# Designing a nanobody against a DUF4911 domain-containing protein

The target was the DUF4911 domain-containing protein from Desulfotomaculum copahuensis.

Target sequence: MIQMEECLFLMLEGINGGKLFIEQTLNDVTGVNCVYGGGEQFFYVLYDPSLTDQDAVIEALIRAGLEIRQFHHIPV

Starting nanobody, numbered sequentially along the chain: QVQLQESGGGLVQPGGSLRLSCAASGLTGTVFSMSWYRQAPGKERELVATTYVRSGTTQYADSVKGRFTISRDNAKNTVSLQMNSLKPEDTAVYYCNLISSRGGIISEYWGQGTQVTVSS

The predicted pose of the binder on its target:
């Protein structure tokens, strides 16, 4: 049994609290495995599609007050 | 193009009720949240209530908890705000807000506002 991962690219609108804040926000979303990124604008979220989906991740970020400009799936 | 139209505002006595509605037209893509904000003269615009579409989660400003109820009609892309036990401090222009995406781009939309006046 191999756990599948999907990758969500995020472009934030300016400086919104950085990688640590995104990790803290997504800690409550079951199935989010890790967050990658440098700086304050471009991030990647790896998640298990059997446990969550892209829209759930985006909603959690919006609910936390993060300003997302763009997102898209990254083929893996 | 996306347009939000508020309705239901008016003049009401303290203790009264009003129901605001916001109709969204021209929507494409995914709606993430619909919200009500208000702005009283000389004050900053403040969040009143939000409903999140995917989870159904609702959030309220402390000043309106227990008195206001946000609800959404999925079939008509409308959001409503039932306002009970109204107080003079609820007097403001109320604005509908919507956050959506299309093609991976997040956009925020605002209505033009509807006046609510609570006065004896």

Every structure and binding outcome described here was predicted by computation, not measured.

## G104Y

The first candidate replaced Gly104 in the binder's CDR3 with tyrosine. The glycine formed a backbone-to-backbone hydrogen bond with target Phe71, which lies in a strand.

The candidate was predicted to bind far more weakly than the starting design, which remained the baseline. It could not be placed reliably on the target. Glycine takes little space and adopts backbone angles that other residues find costly, so the ring may have crowded the strand or distorted the loop.

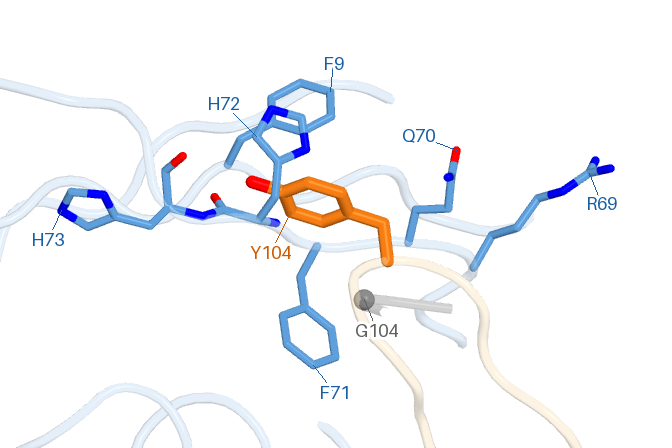
G104Y laid onto the baseline pose near target Gln70, Phe71 and His72, with the old side chain gray, the new one orange and target residues blue. Dashes in these pictures mark polar contacts in a single prediction; the text goes by what most predictions agree on, which may be fewer bonds.

## S101L

Binder Ser101, also in CDR3, rested against target Phe71 and was changed to leucine.

Computed binding went down sharply, and no dependable binding mode emerged. Leucine is often a good partner for an aromatic ring, but this spot may have had room only for a small side chain.

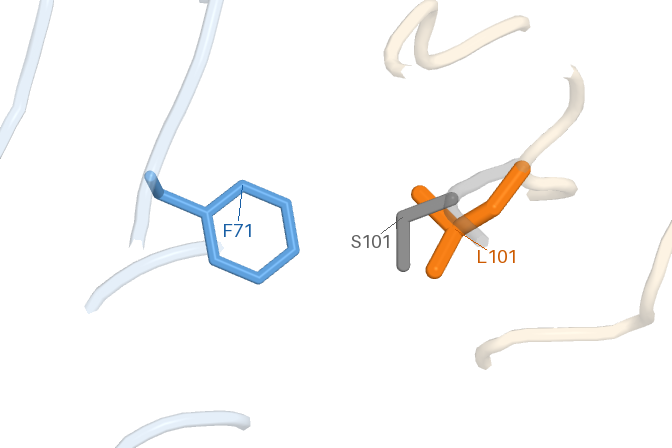
S101L beside target Phe71.

## R54Y+Q59W+G104V

This candidate combined two CDR2 changes with valine at binder Gly104. Binder Arg54 formed a salt bridge with target Asp53, touched Asp55 and Ala56, and made a backbone hydrogen bond to Glu59. Binder Gln59 lay against target Arg63.

The combination was predicted to impair binding severely, leaving the pose uncertain. Tyrosine could not preserve the salt bridge, and both tryptophan and valine added bulk, but their separate effects could not be distinguished.

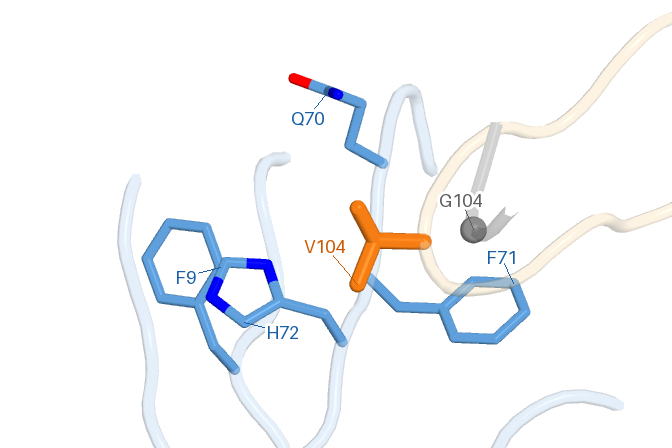
G104V laid onto the baseline pose near target Phe9, Gln70, Phe71 and His72.

## G104Q

Glutamine was substituted for binder Gly104, the backbone partner of target Phe71.

This candidate was predicted to bind much more weakly and had no well-defined pose. Since a flexible polar side chain fared as poorly as an aromatic one, the likely difficulty was having a side chain here at all.

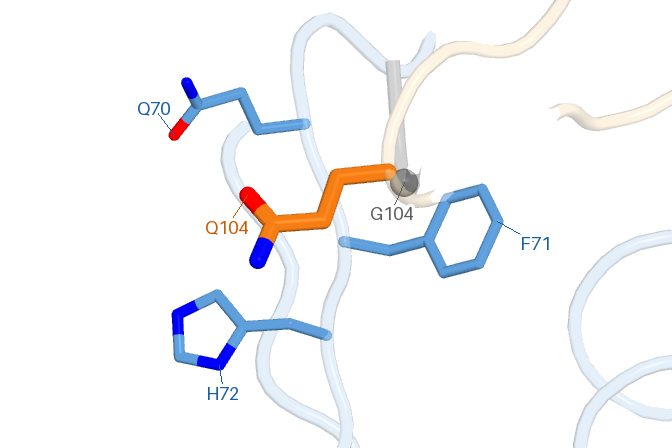
G104Q near target Gln70, Phe71 and His72.

## Y52K+S55T+G104V

In CDR2, binder Tyr52 packed against Glu59 and Arg63 of the target helix, while binder Ser55 hydrogen-bonded to Glu59 through both backbone and side chain. They became lysine and threonine, and binder Gly104 became valine.

Computed binding fell steeply, with no trustworthy model of the complex. Losing the glycine might have been enough to explain this, so the candidate revealed little about either CDR2 change.

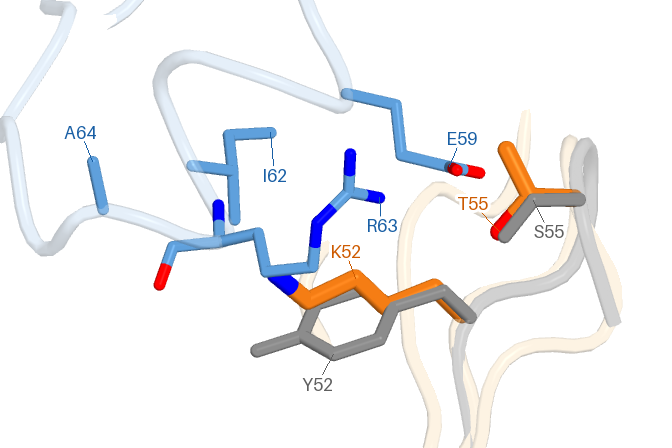
Y52K+S55T laid onto the baseline pose near target Glu59, Ile62 and Arg63.

## S33L

Ser33 in the binder's CDR1 only grazed target Ile62. It was changed to leucine.

The change was predicted to impair binding, though less severely than the preceding ones, and the pose was again unresolved. The serine's faint contact did not explain the loss. Leucine may have crowded the neighboring loops.

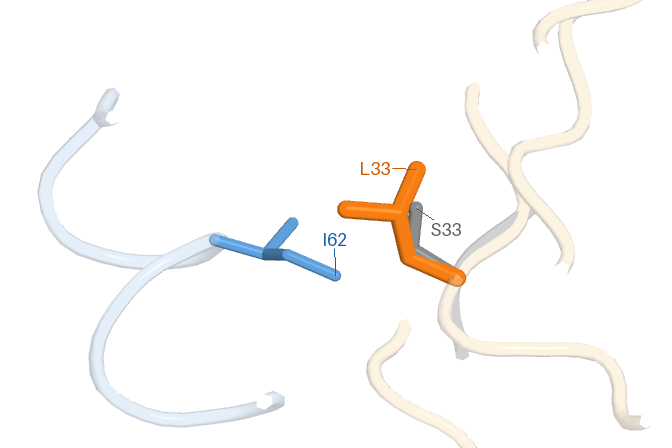
S33L laid onto the baseline pose beside target Ile62.

## S101Y

Tyrosine took the place of binder Ser101, next to the ring of target Phe71.

The candidate was predicted to bind far more weakly, and no convincing complex was obtained. Together with the leucine result, this suggested that position 101 could not accommodate a large side chain, whether aliphatic or aromatic.

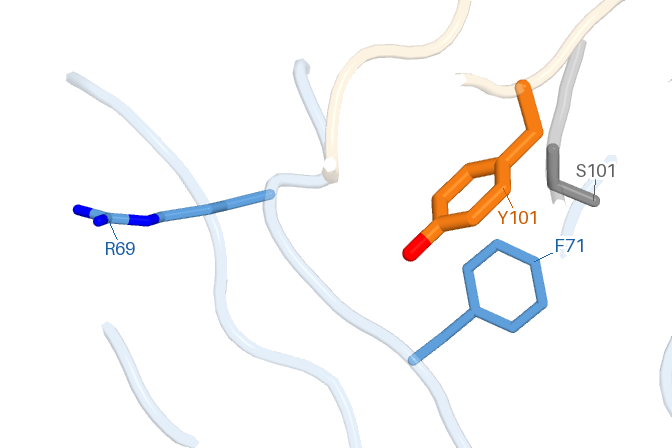
S101Y near target Arg69 and Phe71.

## F32D

Binder Phe32 in CDR1 lay across Asp55, Ile58, Glu59 and Ile62 of the target helix and also reached Phe71. It was changed to aspartate.

Computed binding dropped heavily, and the binder's placement became uncertain. The change removed a broad nonpolar surface and would have put a negative charge near target Asp55 and Glu59. Both effects probably contributed.

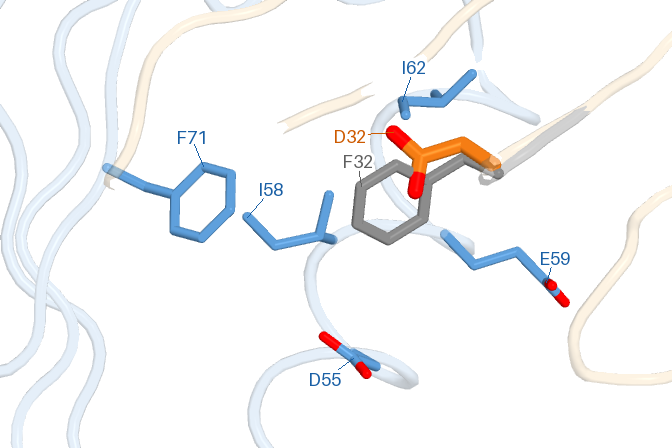
F32D laid onto the baseline pose among target Asp55, Ile58, Glu59, Ile62 and Phe71.

## F32Y

Binder Phe32, with its contacts to the target helix and Phe71, was next changed to tyrosine.

This candidate was predicted to bind more tightly and became the baseline. Tyr32 kept the packing against target Asp55, Ile58, Glu59 and Ile62 and added a hydrogen bond to Asp55, although it no longer packed against Phe71. Tyrosine probably suited this patch because its ring could cover the isoleucines while its hydroxyl met the acidic edge.

Contacts also shifted elsewhere. Binder Val53 gained a backbone hydrogen bond to target Glu59, binder Ser55 hydrogen-bonded to target Arg63, and binder Thr57 packed against that arginine. Binder Ile106 lost its backbone hydrogen bond with target Arg69.

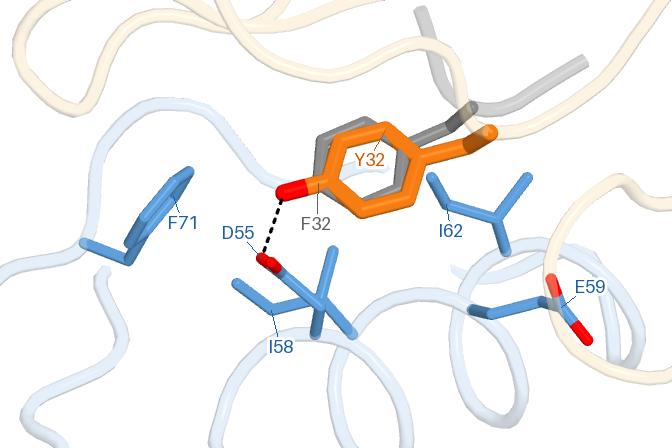
F32Y among target Asp55, Ile58, Glu59, Ile62 and Phe71.

## R54P+Q59F+S101D

In the Tyr32 baseline, binder Arg54 still paired with target Asp53, touched Ala56 and made its backbone hydrogen bond to Glu59. Binder Gln59 only brushed target Arg63, and binder Ser101 met target Phe71. They became proline, phenylalanine and aspartate, respectively.

Together the changes were predicted to impair binding greatly, and they gave no reliable pose. Proline has neither a positive charge nor a backbone NH, and aspartate is a poor partner for an aromatic face. Either could have mattered, but none of the changes was tested alone.

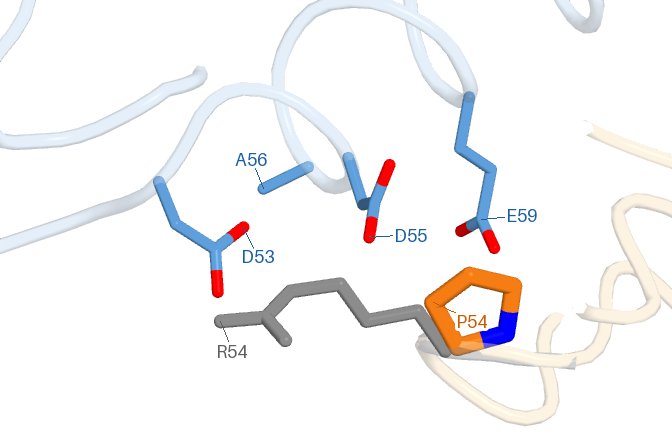
R54P laid onto the baseline pose near target Asp53, Asp55, Ala56 and Glu59.

## Y32L+R54S+S55L

This candidate put leucine at binder positions 32 and 55 and serine at 54. The old residues had hydrogen-bonded to target Asp55 (Tyr32), paired with Asp53 (Arg54), and hydrogen-bonded to Glu59 and Arg63 (Ser55).

It was predicted to bind much more weakly, with no settled position on the target. Stripping so many polar partners from a charged surface was a plausible cause, though the loss could not be assigned to one change.

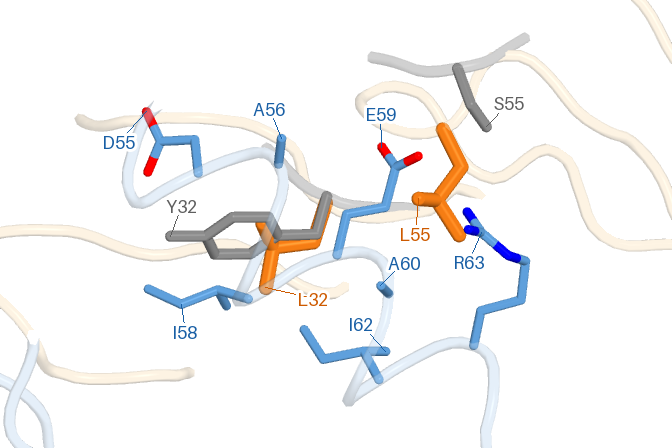
Y32L+S55L laid onto the baseline pose near target Asp55, Ile58, Glu59, Ile62 and Arg63.

## Y32L+Y52F+G104V

Binder Tyr32 and Tyr52, both lying against the target helix, became leucine and phenylalanine. Binder Gly104, at the target strand, became valine.

Computed binding went far down, and the complex could not be modelled with confidence. Both the helix and strand contacts may have been disturbed, so the result did not show whether the modest Y52F change was tolerable by itself.

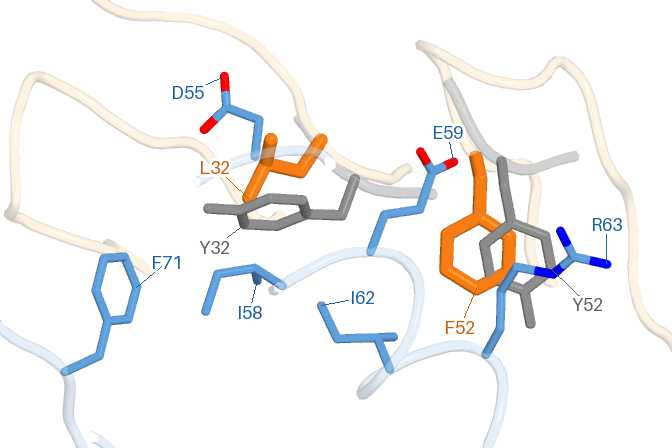
Y32L+Y52F near target Asp55, Ile58, Glu59, Ile62, Arg63 and Phe71.

## I106M

Binder Ile106 in CDR3 packed against target Ile68 and Phe71. It was changed to methionine.

In this baseline, the change was predicted to impair binding severely and left the pose undetermined. Methionine is also hydrophobic and of similar size, and the contacts offered no clear explanation.

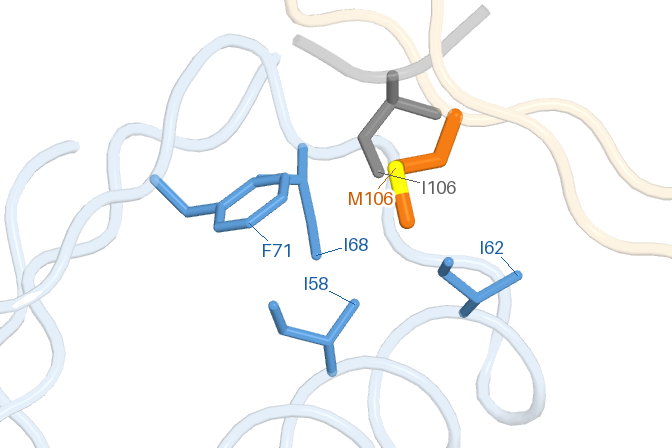
I106M among target Ile58, Ile62, Ile68 and Phe71.

## Y32F+I99L+I106M

Binder Tyr32, the hydrogen-bond partner of target Asp55, was returned to phenylalanine. In CDR3, binder Ile99, which touched target Ile62, became leucine, and Ile106, which touched target Ile68 and Phe71, became methionine.

The candidate was predicted to bind far more weakly and lacked a credible pose. It gave up the hydroxyl that had helped earlier and included a change that had just been unfavorable alone, so the effect of I99L remained unknown.

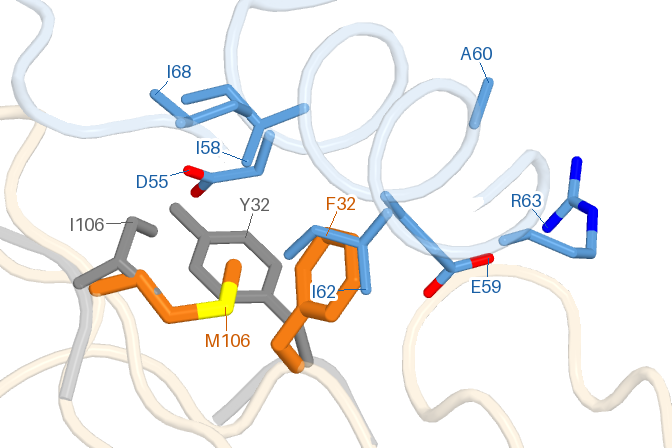
Y32F+I106M laid onto the baseline pose near target Asp55, Ile58, Glu59, Ile62 and Ile68.

## Y52L

Leucine replaced binder Tyr52, which lay against target Glu59 and Arg63.

Computed binding declined sharply, and no reliable arrangement was found. A flat aromatic ring can lie along the long side chains of glutamate and arginine, and the shorter, branched leucine probably could not provide the same surface.

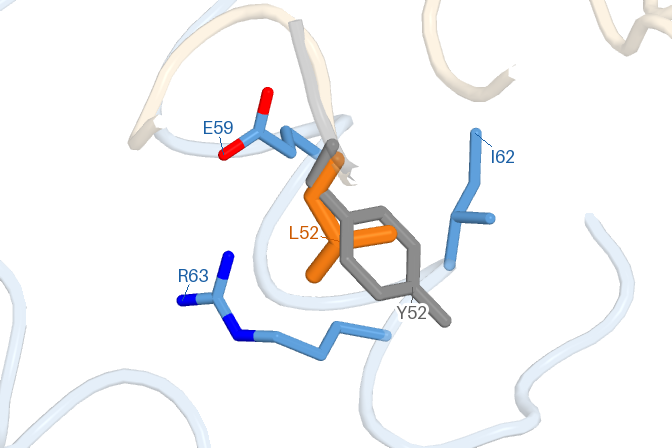
Y52L laid onto the baseline pose near target Glu59, Ile62 and Arg63.

## R54K+I106M+E108R

Binder Arg54, the salt-bridge partner of target Asp53, became lysine. Binder Ile106, against target Ile68 and Phe71, became methionine. Binder Glu108 in CDR3, which had no steady contact with the target, became arginine.

The combination was predicted to improve binding and became the baseline, with Tyr32 retained. Lys54 kept the salt bridge, the contact with target Ala56 and the backbone hydrogen bond to Glu59, and it also packed against Asp55. Met106 touched target Ile62, Ile68, Arg69 and Phe71, and the backbone hydrogen bond with Arg69 returned. Arg108 only skimmed target Glu67. Meanwhile, binder Tyr32 and Val53 lost their respective packing and backbone hydrogen bond with target Glu59, and binder Ser55 lost its hydrogen bond to target Arg63.

Reversing the charge at position 108 may have suited the acidic target, and methionine may have fitted better in a slightly shifted pose. No single change could be credited. Because I106M alone had been strongly unfavorable, its effect appeared to depend on the accompanying changes.

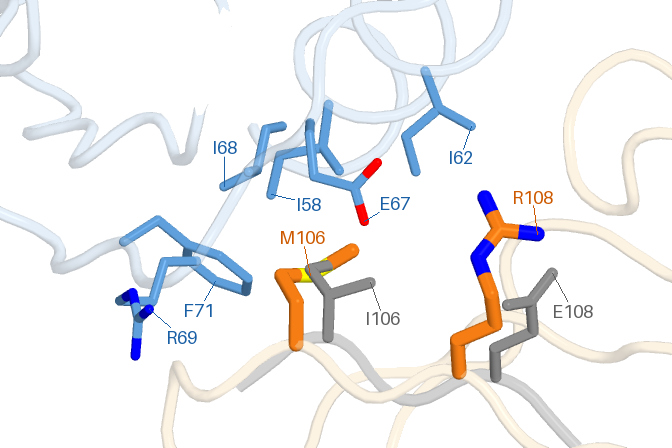
I106M+E108R near target Ile62, Glu67, Ile68, Arg69 and Phe71.

## Y52R+G104D+R108K

Binder Tyr52, against target Glu59 and Arg63, became arginine. Binder Gly104, bonded to the backbone of target Phe71, became aspartate, and binder Arg108, at the fringe near target Glu67, became lysine.

This candidate was predicted to bind far more weakly, and its pose was uncertain. Replacing either Tyr52 or Gly104 alone had already been unfavorable, which made those changes likelier causes than the conservative one at 108.

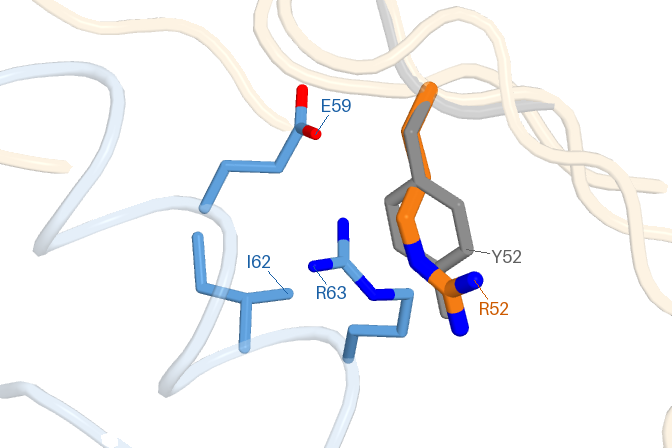
Y52R laid onto the baseline pose near target Glu59, Ile62 and Arg63.

## The final design

The best design carried F32Y+R54K+I106M+E108R. It was predicted to bind far more tightly than the starting nanobody, and its interface was modelled with confidence.

Final sequence: QVQLQESGGGLVQPGGSLRLSCAASGLTGTVYSMSWYRQAPGKERELVATTYVKSGTTQYADSVKGRFTISRDNAKNTVSLQMNSLKPEDTAVYYCNLISSRGGIMSRYWGQGTQVTVSS

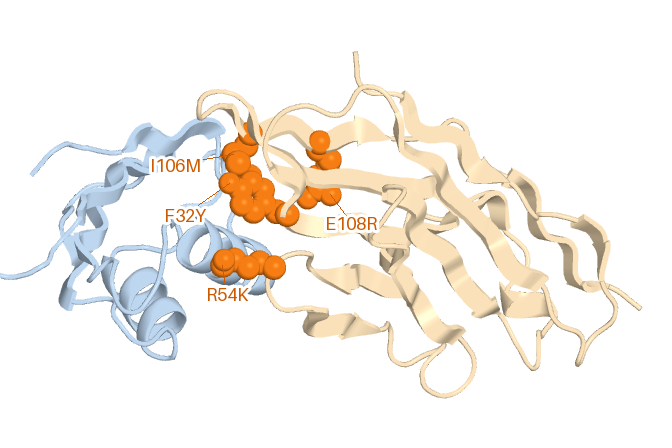
The final complex, with the target pale blue, the binder pale orange and the side chains that differ from the start shown as orange spheres.

## What the target wants from a binder

The predictions favored a binder that gripped both the target helix spanning Asp55 to Arg63 and the strand spanning Arg69 to Phe71.

At the helix, they favored tyrosine at binder position 32, covering target Ile58 and Ile62 and hydrogen-bonding to Asp55, and tyrosine at 52, lying against target Glu59 and Arg63. The best designs also kept a positive side chain at 54 for target Asp53, serine at 55 for Glu59 and isoleucine at 99 for Ile62, although these positions were never changed alone.

At the strand, they favored glycine at binder position 104, bonded to the backbone of target Phe71, and a small residue at 101. Binder Ile105, never varied, packed against target Gln70. Position 106 supplied a hydrophobic side chain for target Ile68 and Phe71, with methionine favored only in the company of Lys54 and Arg108.

The predictions argued against any side chain at binder position 104, added bulk at 33 or 101, a negative charge at 32 and loss of the ring at 52. The computed gains came from keeping the existing contact chemistry and making modest adjustments around it.